# Mutating a nanobody against a MarR family regulator

The target was a MarR family DNA-binding transcriptional regulator from Betaproteobacteria.

Target sequence: MNFLPTLKNLVLTYQSFEQYSAPHIKSMGLTMTQFDVIATLGNQPPMTCKDLGDKTLVTKGTLTGVLERLHDKGIIHRSVNQADARSQMIGLTKKGQQLFEKVFPEHLQHLEKAFGQLSKQDLNELTNALQKLRAVFINQ

Starting nanobody, numbered sequentially rather than by an antibody scheme: QVQLQESGGGLVQAGGSLRLSCAVSGIPVSSYFMYWYRQAPGKQRELVAIITPLGNTNYADSAKGRFTISRDNTKNTVYLQMDNLKPEDTAVYYCNAVRLYDSYWGQGTQVTVSS

The predicted pose of the binder on its target:
């Protein structure tokens, strides 16, 4: 079972990333899932819920609840999907865009303190390895 | 097809001024967080200034009161006005365009401040 160490380190790496990222996001008044949605919608045209789900990194199972909470906070809005009147487009409100502009660069600076310990070559090698691993699962 | 080209660097006396330009093609600067970074020899790359899509600006402590980031959306260009330059400002200056999962860098322009 030559892949078991790879699987272990995949899980541990993501858990360590969450443990580093989530407290900073929480200090800005957001959950990781809320931040992921806000950042995915940031400076993008409105998109369908399906498209948003495909583009978010952290969760598929709670997206409906996260969107409802963000809508109640006035951070997102829904609009008519001109291509399919039964679906809705989701985008940031003005309030949501202002929140994104505050929290996104601050969180990137926080991440830079960790990722900046790796060289450009290290990051390229990791990116290539992760893409190769992901490809094993996509075409199933 | 996205290109960022810095210019305006050079040699300047302490107390002098320079204006850096970052000419951008392939993306609109108004849709990206536009950063200026600098890197001195043997040091880590450090943030200097940010201009957001809405036009809000922020500065590192070392740059506050001396440097001004701006942009011209019609020329698709970002600027860094650097005043009252000091020898410790000597570095290669990079512009960086950032959106979620998109990060584009220029090649950098050398700034050298002599005492």
């Amino acid at each position: 079972m030559n892949f078991l160490p790879t699987l272990k380190n995949l899980v541990l790496t993501y858990q360590s990333f969450e443990q580093y990222s989530a407290p900073h996001i929480k200090s800005m008044g957001l959950t990781m899932t809320q931040f992921d949605v806000i950042a995915t919608l940031g400076n993008q045209p409105p998109m369908t819920c399906k498209d948003l789900g495909d583009k978010t990194l952290v969760t598929k199972g709670t997206l409906t609840g996260v969107l409802e909470r963000l809508h109640d906070k006035g951070i997102i809005h829904r609009s008519v999907n001109q291509a399919d009147a039964r679906s809705q487009m989701i985008g940031l409100t003005k309030k949501g865009q202002q929140l994104f502009e505050k929290v996104f660069p601050e969180h990137l600076q926080h991440l830079e303190k960790a990722f900046g310990q790796l060289s450009k070559q290290d990051l390229n090698e990791l990116t290539n390895a992760l893409q190769k691993l992901r490809a094993v699962f996509i075409n199933q | 097809q996205v290109q960022l080209q810095e210019s305006g660097g050079g040699l300047v006396q302490a107390g002098g001024s320079l204006r850096l330009s970052c000419a951008v093609s392939g993306i609109p600067v108004s849709s990206y967080f536009m950063y200026w970074y600098r890197q001195a020899p043997g040091k880590q790359r450090e943030l200097v200034a940010i201009i957001t899509p809405l036009g809000n600006t922020n500065y590192a402590d070392s740059a506050k009161g001396r440097f001004t980031i701006s942009r011209d959306n019609t020329k698709n260009t970002v600027y860094l006005q650097m005043d009252n330059l000091k020898p410790e400002d000597t570095a290669v200056y990079y512009c960086n365009a950032v959106r979620l999962y998109d990060s584009y860098w220029g090649q950098g322009t050398q700034v050298t401040v002599s005492s």

Every structure and every effect on binding described here was computed, not measured.

## CDR1, CDR2 and CDR3

The first variant changed Phe33 to Trp in CDR1, and Pro53 to Thr and Leu54 to Met in CDR2. Phe33 had rested on the target's helical Phe100, Glu101, Phe104 and Pro105, and Pro53 on target Asn43. Leu54 had lain against target Gln97, Gln98 and Glu101, with a backbone hydrogen bond to the glutamate. The variant was dropped, being predicted to bind far worse, and the starting design remained the current lead. No reliable pose emerged to show which mutation was responsible.

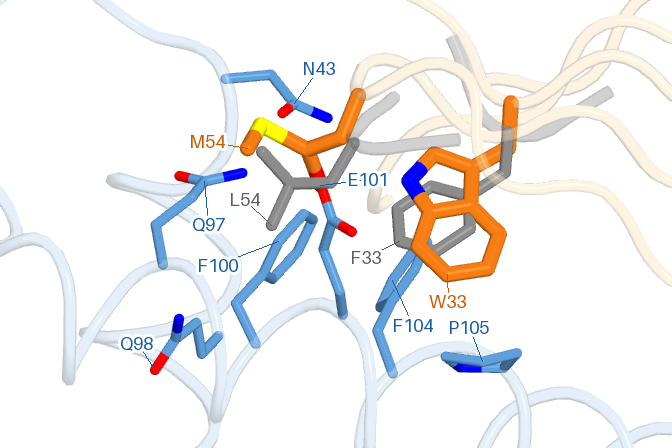
Phe33 to Trp and Leu54 to Met near target Gln97, Glu101 and Phe104, with old side chains gray, new ones orange and target residues blue. Here and below, any dashes link polar atoms that lie close in one sampled model; a bond that most other predictions lack is treated as absent in the text.

Next came Phe33 to Met, Ile50 to Tyr, Leu54 to Asn and Arg99 to His. Ile50 had grazed target Pro105, and Arg99, in CDR3, had brushed target Gly42, Asn43, Gln44 and Phe104. This binder was a much weaker predicted hit than the current lead. Tyr50 settled on target Pro105, His99 met target Gln44 and Asn54 added a hydrogen bond to target Glu101. However, Met33 lost target Phe100 and Glu101, and Asn54 lost target Gln97 and Gln98, so thinner coverage of the helix may have outweighed the gains.

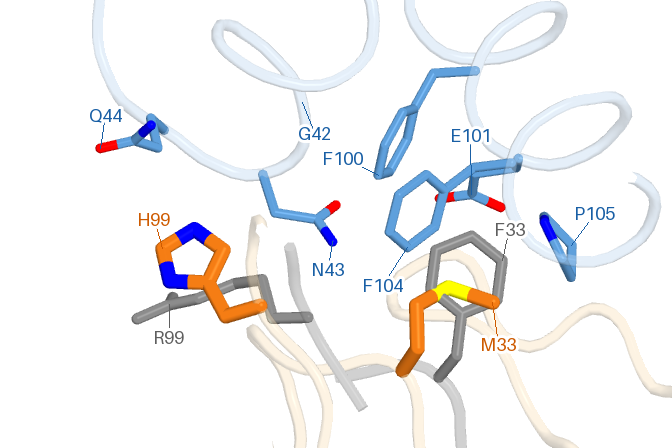
Phe33 to Met and Arg99 to His, with target Asn43, Gln44, Phe100 and Phe104.

Tyr35 to Leu, Leu54 to Ile, Val98 to Ala and Leu100 to Phe were tried together. Tyr35 had skimmed target Pro105 and Leu108, Val98 had sat on target Phe104, and Leu100 on target Ala39 and Thr40. These changes sharply decreased the computed affinity. The binder could not be placed with confidence, which left the cause open.

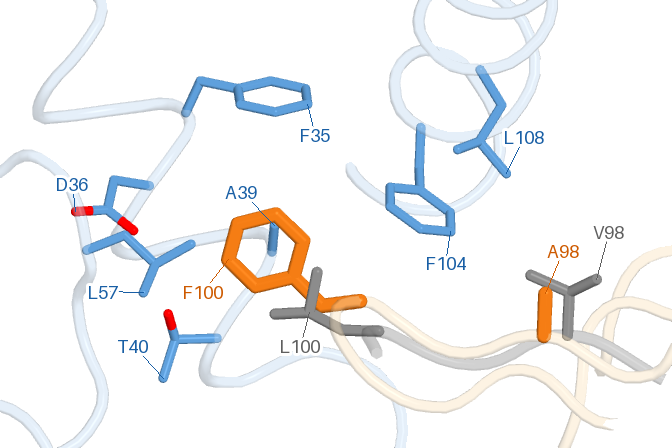
Leu100 to Phe and Val98 to Ala, with target Ala39, Thr40 and Phe104.

Tyr101 to Phe removed the hydroxyl from a CDR3 ring that leaned on target Leu57. Were the binder to take on this mutation, the expected result would be essentially no change in binding, and it was not kept. The ring still met target Leu57, suggesting that the hydroxyl mattered little. Elsewhere, binder Asn56 lost its hydrogen bond to target Glu101.

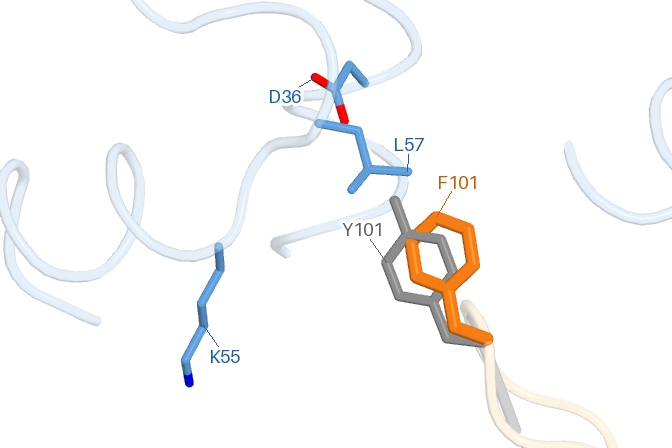
Tyr101 to Phe, with target Asp36, Lys55 and Leu57.

Phe33 to Tyr added a hydroxyl to the ring lying against target Phe100, Glu101, Phe104 and Pro105. Per the model, this probably lowered affinity a great deal. No dependable pose remained. A likely explanation is that the ring occupied a snug, largely nonpolar site, where a hydroxyl would need both extra room and a hydrogen-bonding partner.

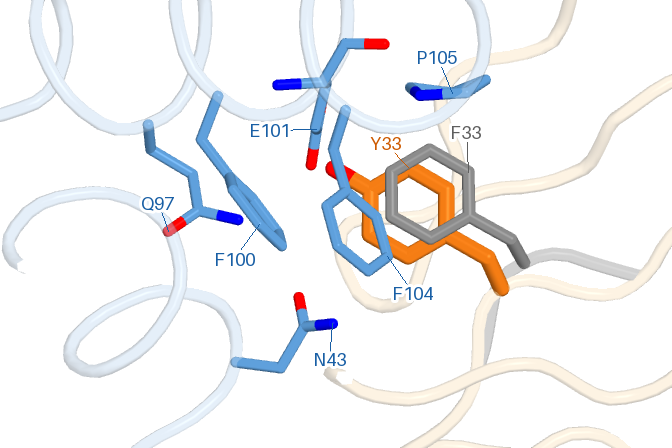
Phe33 to Tyr, with target Phe100, Glu101, Phe104 and Pro105.

Pro53 to Leu replaced the CDR2 residue that touched target Asn43. The variant brought no predicted gain or loss, so proline stayed. Leu53 gave up that contact but formed a backbone hydrogen bond to target Glu101. Unlike proline, leucine has an amide hydrogen to donate, and the two effects may have cancelled.

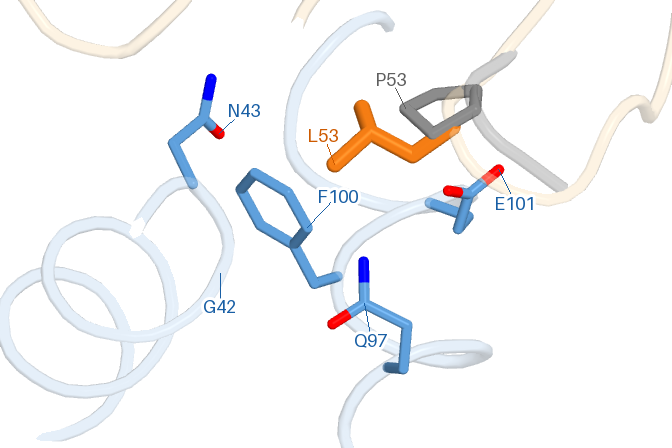
Pro53 to Leu, with target Asn43, Gln97 and Glu101.

## Around target Asn43, Leu57 and Glu101

Another variant combined Ser31 to Leu, Thr52 to His, Arg99 to Gly and Tyr101 to Lys. Ser31 and Arg99 had lightly touched target Asn43, Thr52 had hydrogen-bonded to target Glu101, and Tyr101 had covered target Leu57. The binder was modelled as a far weaker hit than the current lead. Its pose was uncertain, so removal of the threonine hydroxyl was only one plausible cause among several.

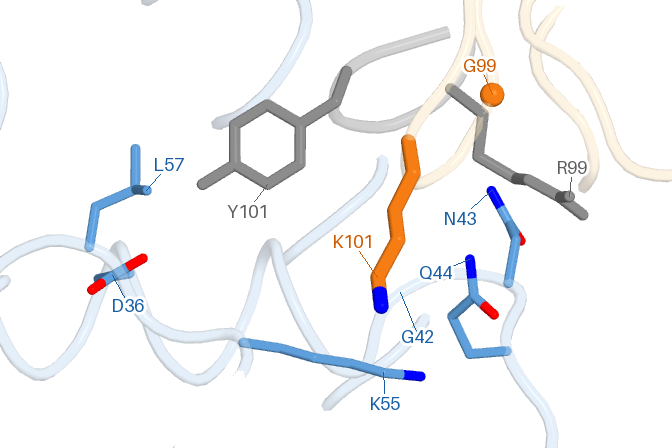
Tyr101 to Lys and Arg99 to Gly, laid onto the current lead's pose, with target Asn43, Gln44 and Leu57.

Leu54 to Asn, Asn56 to Phe, Leu100 to Asn and Tyr101 to Phe followed. The two CDR2 residues had engaged target Glu101, while the CDR3 pair had covered target Ala39, Thr40 and Leu57. Together the changes decreased predicted affinity. Asn54 kept its backbone bond but lost target Gln97 and Gln98, Phe56 could not replace the asparagine's hydrogen bond, and Asn100 made only glancing contacts. These losses probably counted for more than binder Pro53's new contact with target Glu101. Phe101 stayed on target Leu57.

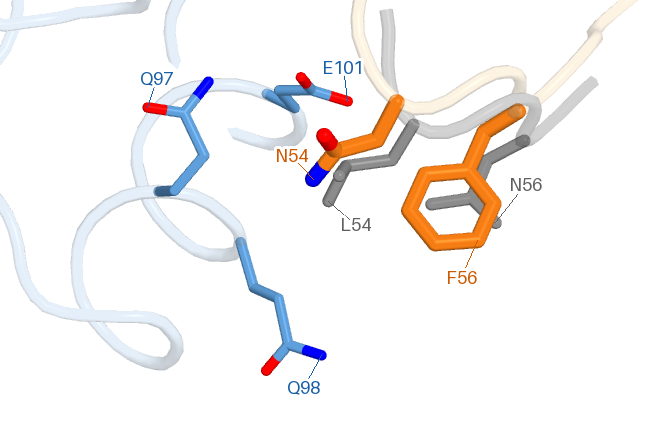
Leu54 to Asn and Asn56 to Phe, with target Gln97, Gln98 and Glu101.

Ser31 to Arg, Ile50 to Val, Pro53 to Ile and Tyr101 to Gly altered residues that had been next to target Asn43, Pro105 and Leu57. Were the binder to adopt them, the modelled result would be weaker binding. Arg31 made a backbone hydrogen bond to target Asn43, and Ile53 touched that residue while bonding to target Glu101. Val50 and Gly101 had no lasting contact, however, and binder Asn56 lost its hydrogen bond. The shortened side chains may have cost more than the new bonds returned.

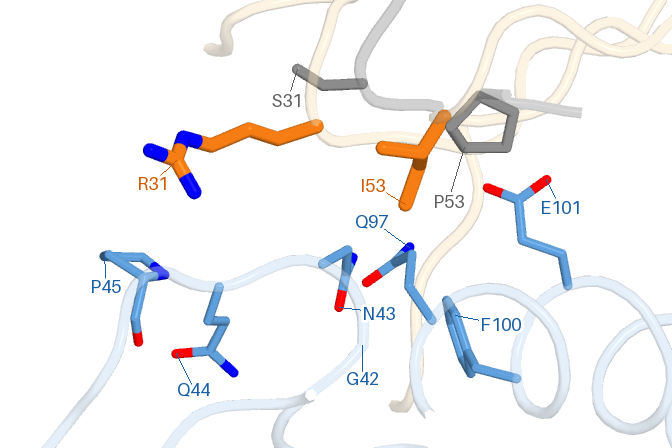
Pro53 to Ile and Ser31 to Arg, with target Asn43, Gln44 and Glu101.

Phe33 to Tyr was then joined by Ile50 to Leu, Pro53 to Arg and Tyr101 to Asn. Phe33 and Ile50 had faced the target helix at Pro105, and the other two had met target Asn43 and Leu57. By the model's account, affinity probably fell steeply. There was no trustworthy pose, and Tyr33 could have been sufficient, given its effect alone.

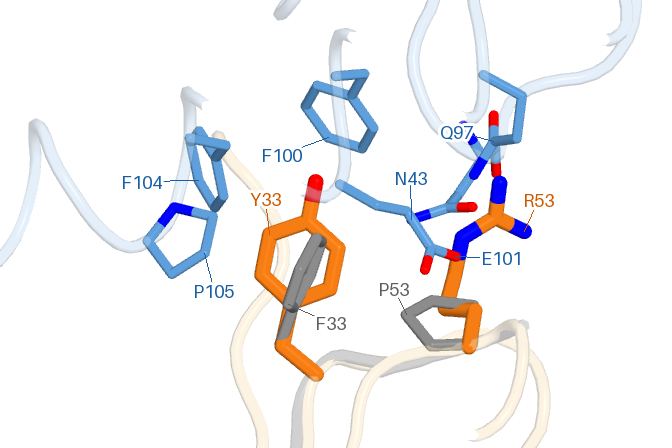
Phe33 to Tyr and Pro53 to Arg, laid onto the current lead's pose, with target Asn43, Phe100 and Glu101.

Ser31 to Gly, Phe33 to Lys and Arg99 to Leu replaced the ring on target Phe100 and Phe104 and two light contacts with target Asn43. This variant was discarded, with far worse predicted binding. It had no well-defined pose, but a charged lysine would be expected to suit that aromatic patch poorly.

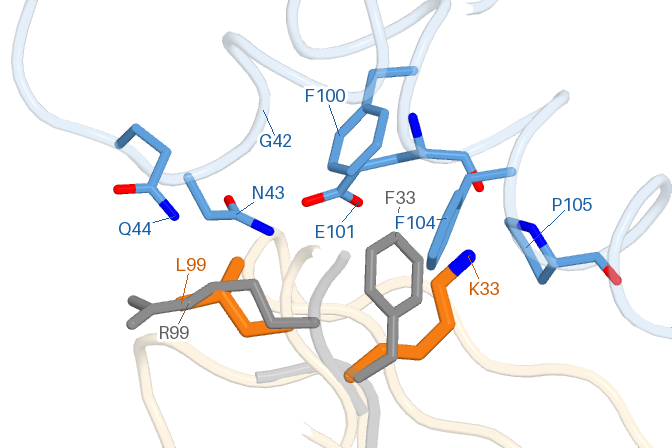
Phe33 to Lys and Arg99 to Leu, laid onto the current lead's pose, with target Asn43, Phe100 and Phe104.

Phe33 to Trp, on its own, enlarged the ring that sat against target Phe100, Glu101, Phe104 and Pro105. The binder was a much weaker computed hit than the current lead. As with tyrosine, no convincing complex formed. Aromatic character was apparently not enough, and the indole was probably too bulky for the site.

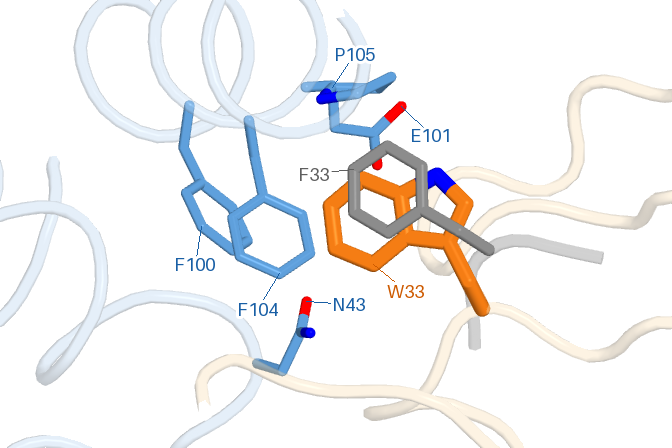
Phe33 to Trp, with target Phe100, Glu101, Phe104 and Pro105.

Pro53 to Ala, Arg99 to Leu and Tyr101 to Met changed two neighbours of target Asn43 and the ring on target Leu57. The combination greatly decreased modelled affinity, leaving no reliable contacts to explain why. Every variant that replaced Arg99 fared badly, which hinted at a role for it, but it was never mutated alone.

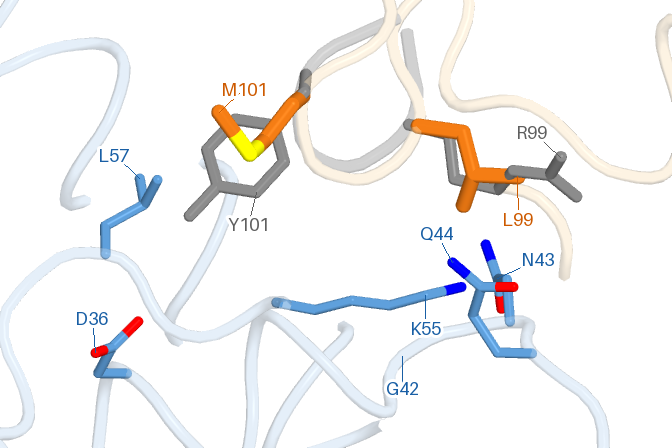
Tyr101 to Met and Arg99 to Leu, with target Asn43, Gln44 and Leu57.

Ser31 to Gly, Pro53 to Val, Val98 to Ile and Leu100 to Gly came next. The first two positions had bordered target Asn43, Val98 had rested on target Phe104, and Leu100 on target Ala39 and Thr40. With these mutations the expected result was an improvement in binding, and the variant became the current lead.

Val53 kept the contact with target Asn43 and added a backbone hydrogen bond to target Glu101. Ile98 reached target Leu108, and binder Ile50 closed onto target Pro105, while both glycines made only faint contact. A better fit along the helix may have helped, but no single mutation could be credited. Ile53 had made the same contacts as Val53 in a variant that fared worse.

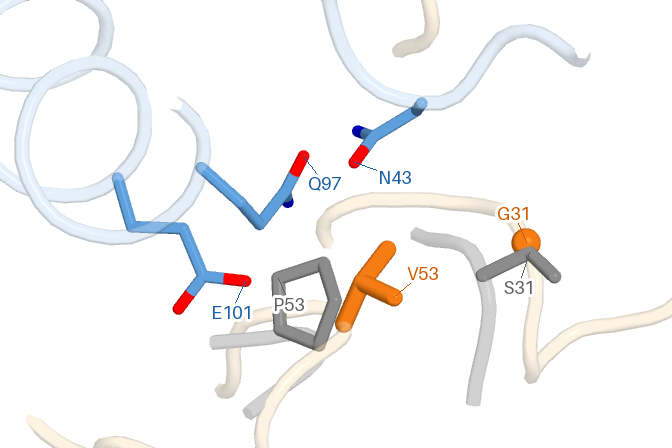
Pro53 to Val and Ser31 to Gly, with target Asn43, Gln97 and Glu101.

## The target helix at Pro105 and Leu108

On that background, Tyr35 to Ile replaced a ring that had only skimmed target Pro105 and Leu108. Per the model, it probably boosted affinity, and this variant became the current lead. Ile35 itself hardly reached target Leu108, and the gains appeared in the framework. Binder Gln44 hydrogen-bonded to the backbone of target Lys113 and lay against target Gln117, while binder Arg45 formed a salt bridge with target Glu112. Leu54 lost target Gln98, and Ile98 lost target Leu108.

Exchanging the ring for a compact, branched side chain may have let the framework settle against the target. Leucine had appeared here in a far worse variant, though alongside other mutations that obscured its effect.

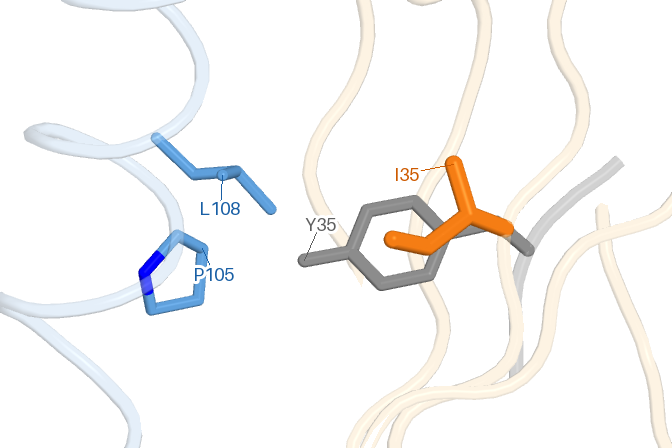
Tyr35 to Ile, with target Pro105 and Leu108.

Phe33 to Leu, Ile35 to Ser and Leu54 to Val were tried next. Phe33 now touched target Asn43 as well as its helical patch, Ile35 grazed target Leu108, and Leu54 held target Gln97 and Glu101. The variant was dropped for far worse predicted binding. Leu33 retained only target Pro105, Ser35 had no persistent contact, and Val54 lost the backbone bond to target Glu101. Binder Arg45 also lost hydrogen bonds to the backbone of target Phe115 and Gly116. Although Tyr101 picked up target Ala39, the smaller side chains probably left the interface underfilled.

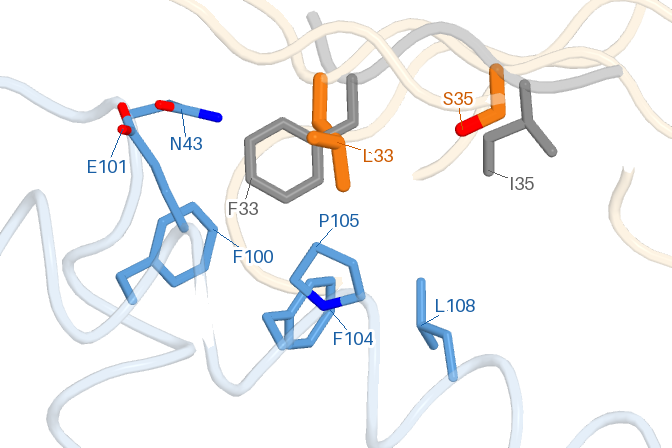
Phe33 to Leu and Ile35 to Ser, with target Phe100, Phe104, Pro105 and Leu108.

Phe33 to Arg, Ile35 to Leu and Asn58 to Arg altered the same face, where Asn58 had rested on target Pro105 and hydrogen-bonded to target Gln109. This binder was predicted to be a far weaker hit than the current lead. It could not be positioned reliably. A charge in place of Phe33 was the likeliest cause, though the other mutations may have contributed.

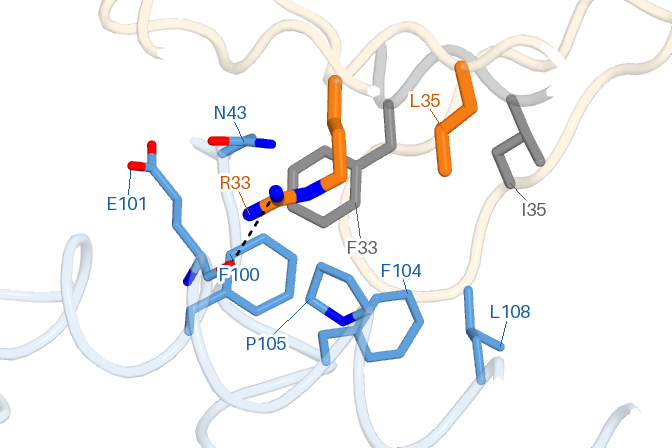
Phe33 to Arg and Ile35 to Leu, with target Phe100, Phe104, Pro105 and Leu108.

## The edges of CDR1 and CDR3

Pro28 to Asp and Met34 to Leu, at positions with no regular target contact, were combined with Tyr101 to Phe, at the ring on target Leu57. These changes increased predicted affinity, and all three were carried forward. Asp28 and Leu34 still made no lasting contact, and Phe101 only brushed target Lys55. Binder Leu47 gained a backbone hydrogen bond to target Gln109, while Val53 lost target Asn43. The contacts did not readily explain the gain. Since Tyr101 to Phe had been neutral in the starting design, an indirect effect on CDR1 shape was one possibility.

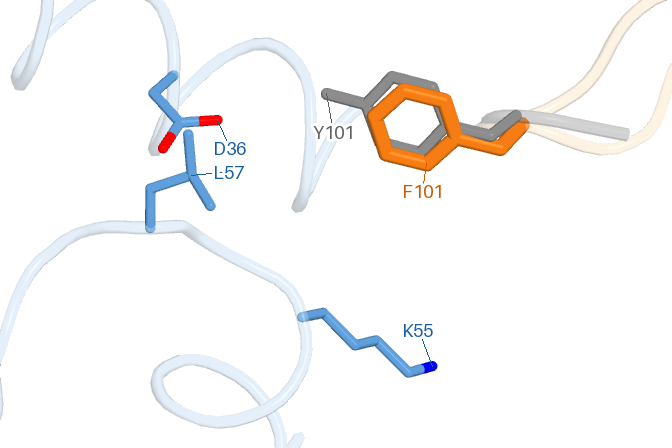
Tyr101 to Phe, with target Asp36, Lys55 and Leu57.

## The whole interface

That variant was the best overall, with a confidently modelled interface and far better predicted binding than the start. It carried Asp28, Gly31, Leu34, Ile35, Val53, Ile98, Gly100 and Phe101.

Final sequence: QVQLQESGGGLVQAGGSLRLSCAVSGIDVSGYFLIWYRQAPGKQRELVAIITVLGNTNYADSAKGRFTISRDNTKNTVYLQMDNLKPEDTAVYYCNAIRGFDSYWGQGTQVTVSS

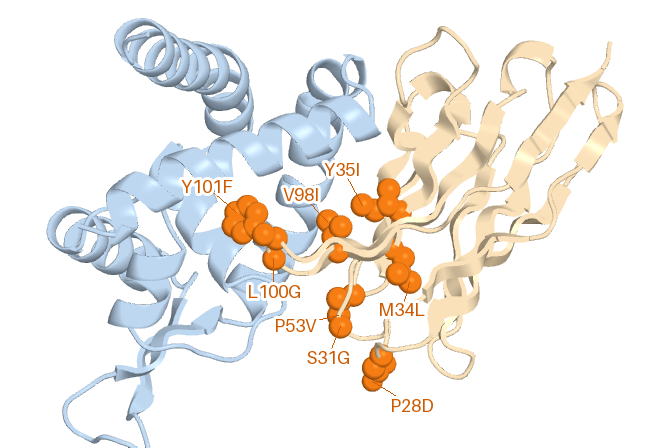
The final complex, with the target pale blue, the binder pale orange and side chains that differ from the start as orange spheres.

Above all, the predictions favored phenylalanine at binder position 33, against target Phe100, Glu101, Phe104 and Pro105. Tyrosine and tryptophan were each very damaging alone, and methionine, leucine, lysine and arginine appeared only in far worse combinations.

In CDR2, they favored surrounding target Glu101 with hydrogen bonds, from the small polar side chains of Thr52 and Asn56 and the backbones of Val53 and Leu54. Further along the target, hydrophobic binder residues Ile98, Ile50 and Leu47 covered target Phe104, Pro105 and Leu108, and Asn58 bonded to target Gln109. Isoleucine in place of Tyr35 was the only mutation to improve predicted binding alone. With it, the polar framework residues Gln44 and Arg45 engaged the target backbone, and the arginine's positive charge met target Glu112.

The predictions did not require close CDR3 packing on target Ala39, Thr40 or Leu57. They argued against any of the tested replacements for Phe33 and against shrinking several helix-facing side chains at once. More tentatively, because these positions changed only in combinations, they favored leaving Leu54 and Arg99 as they were.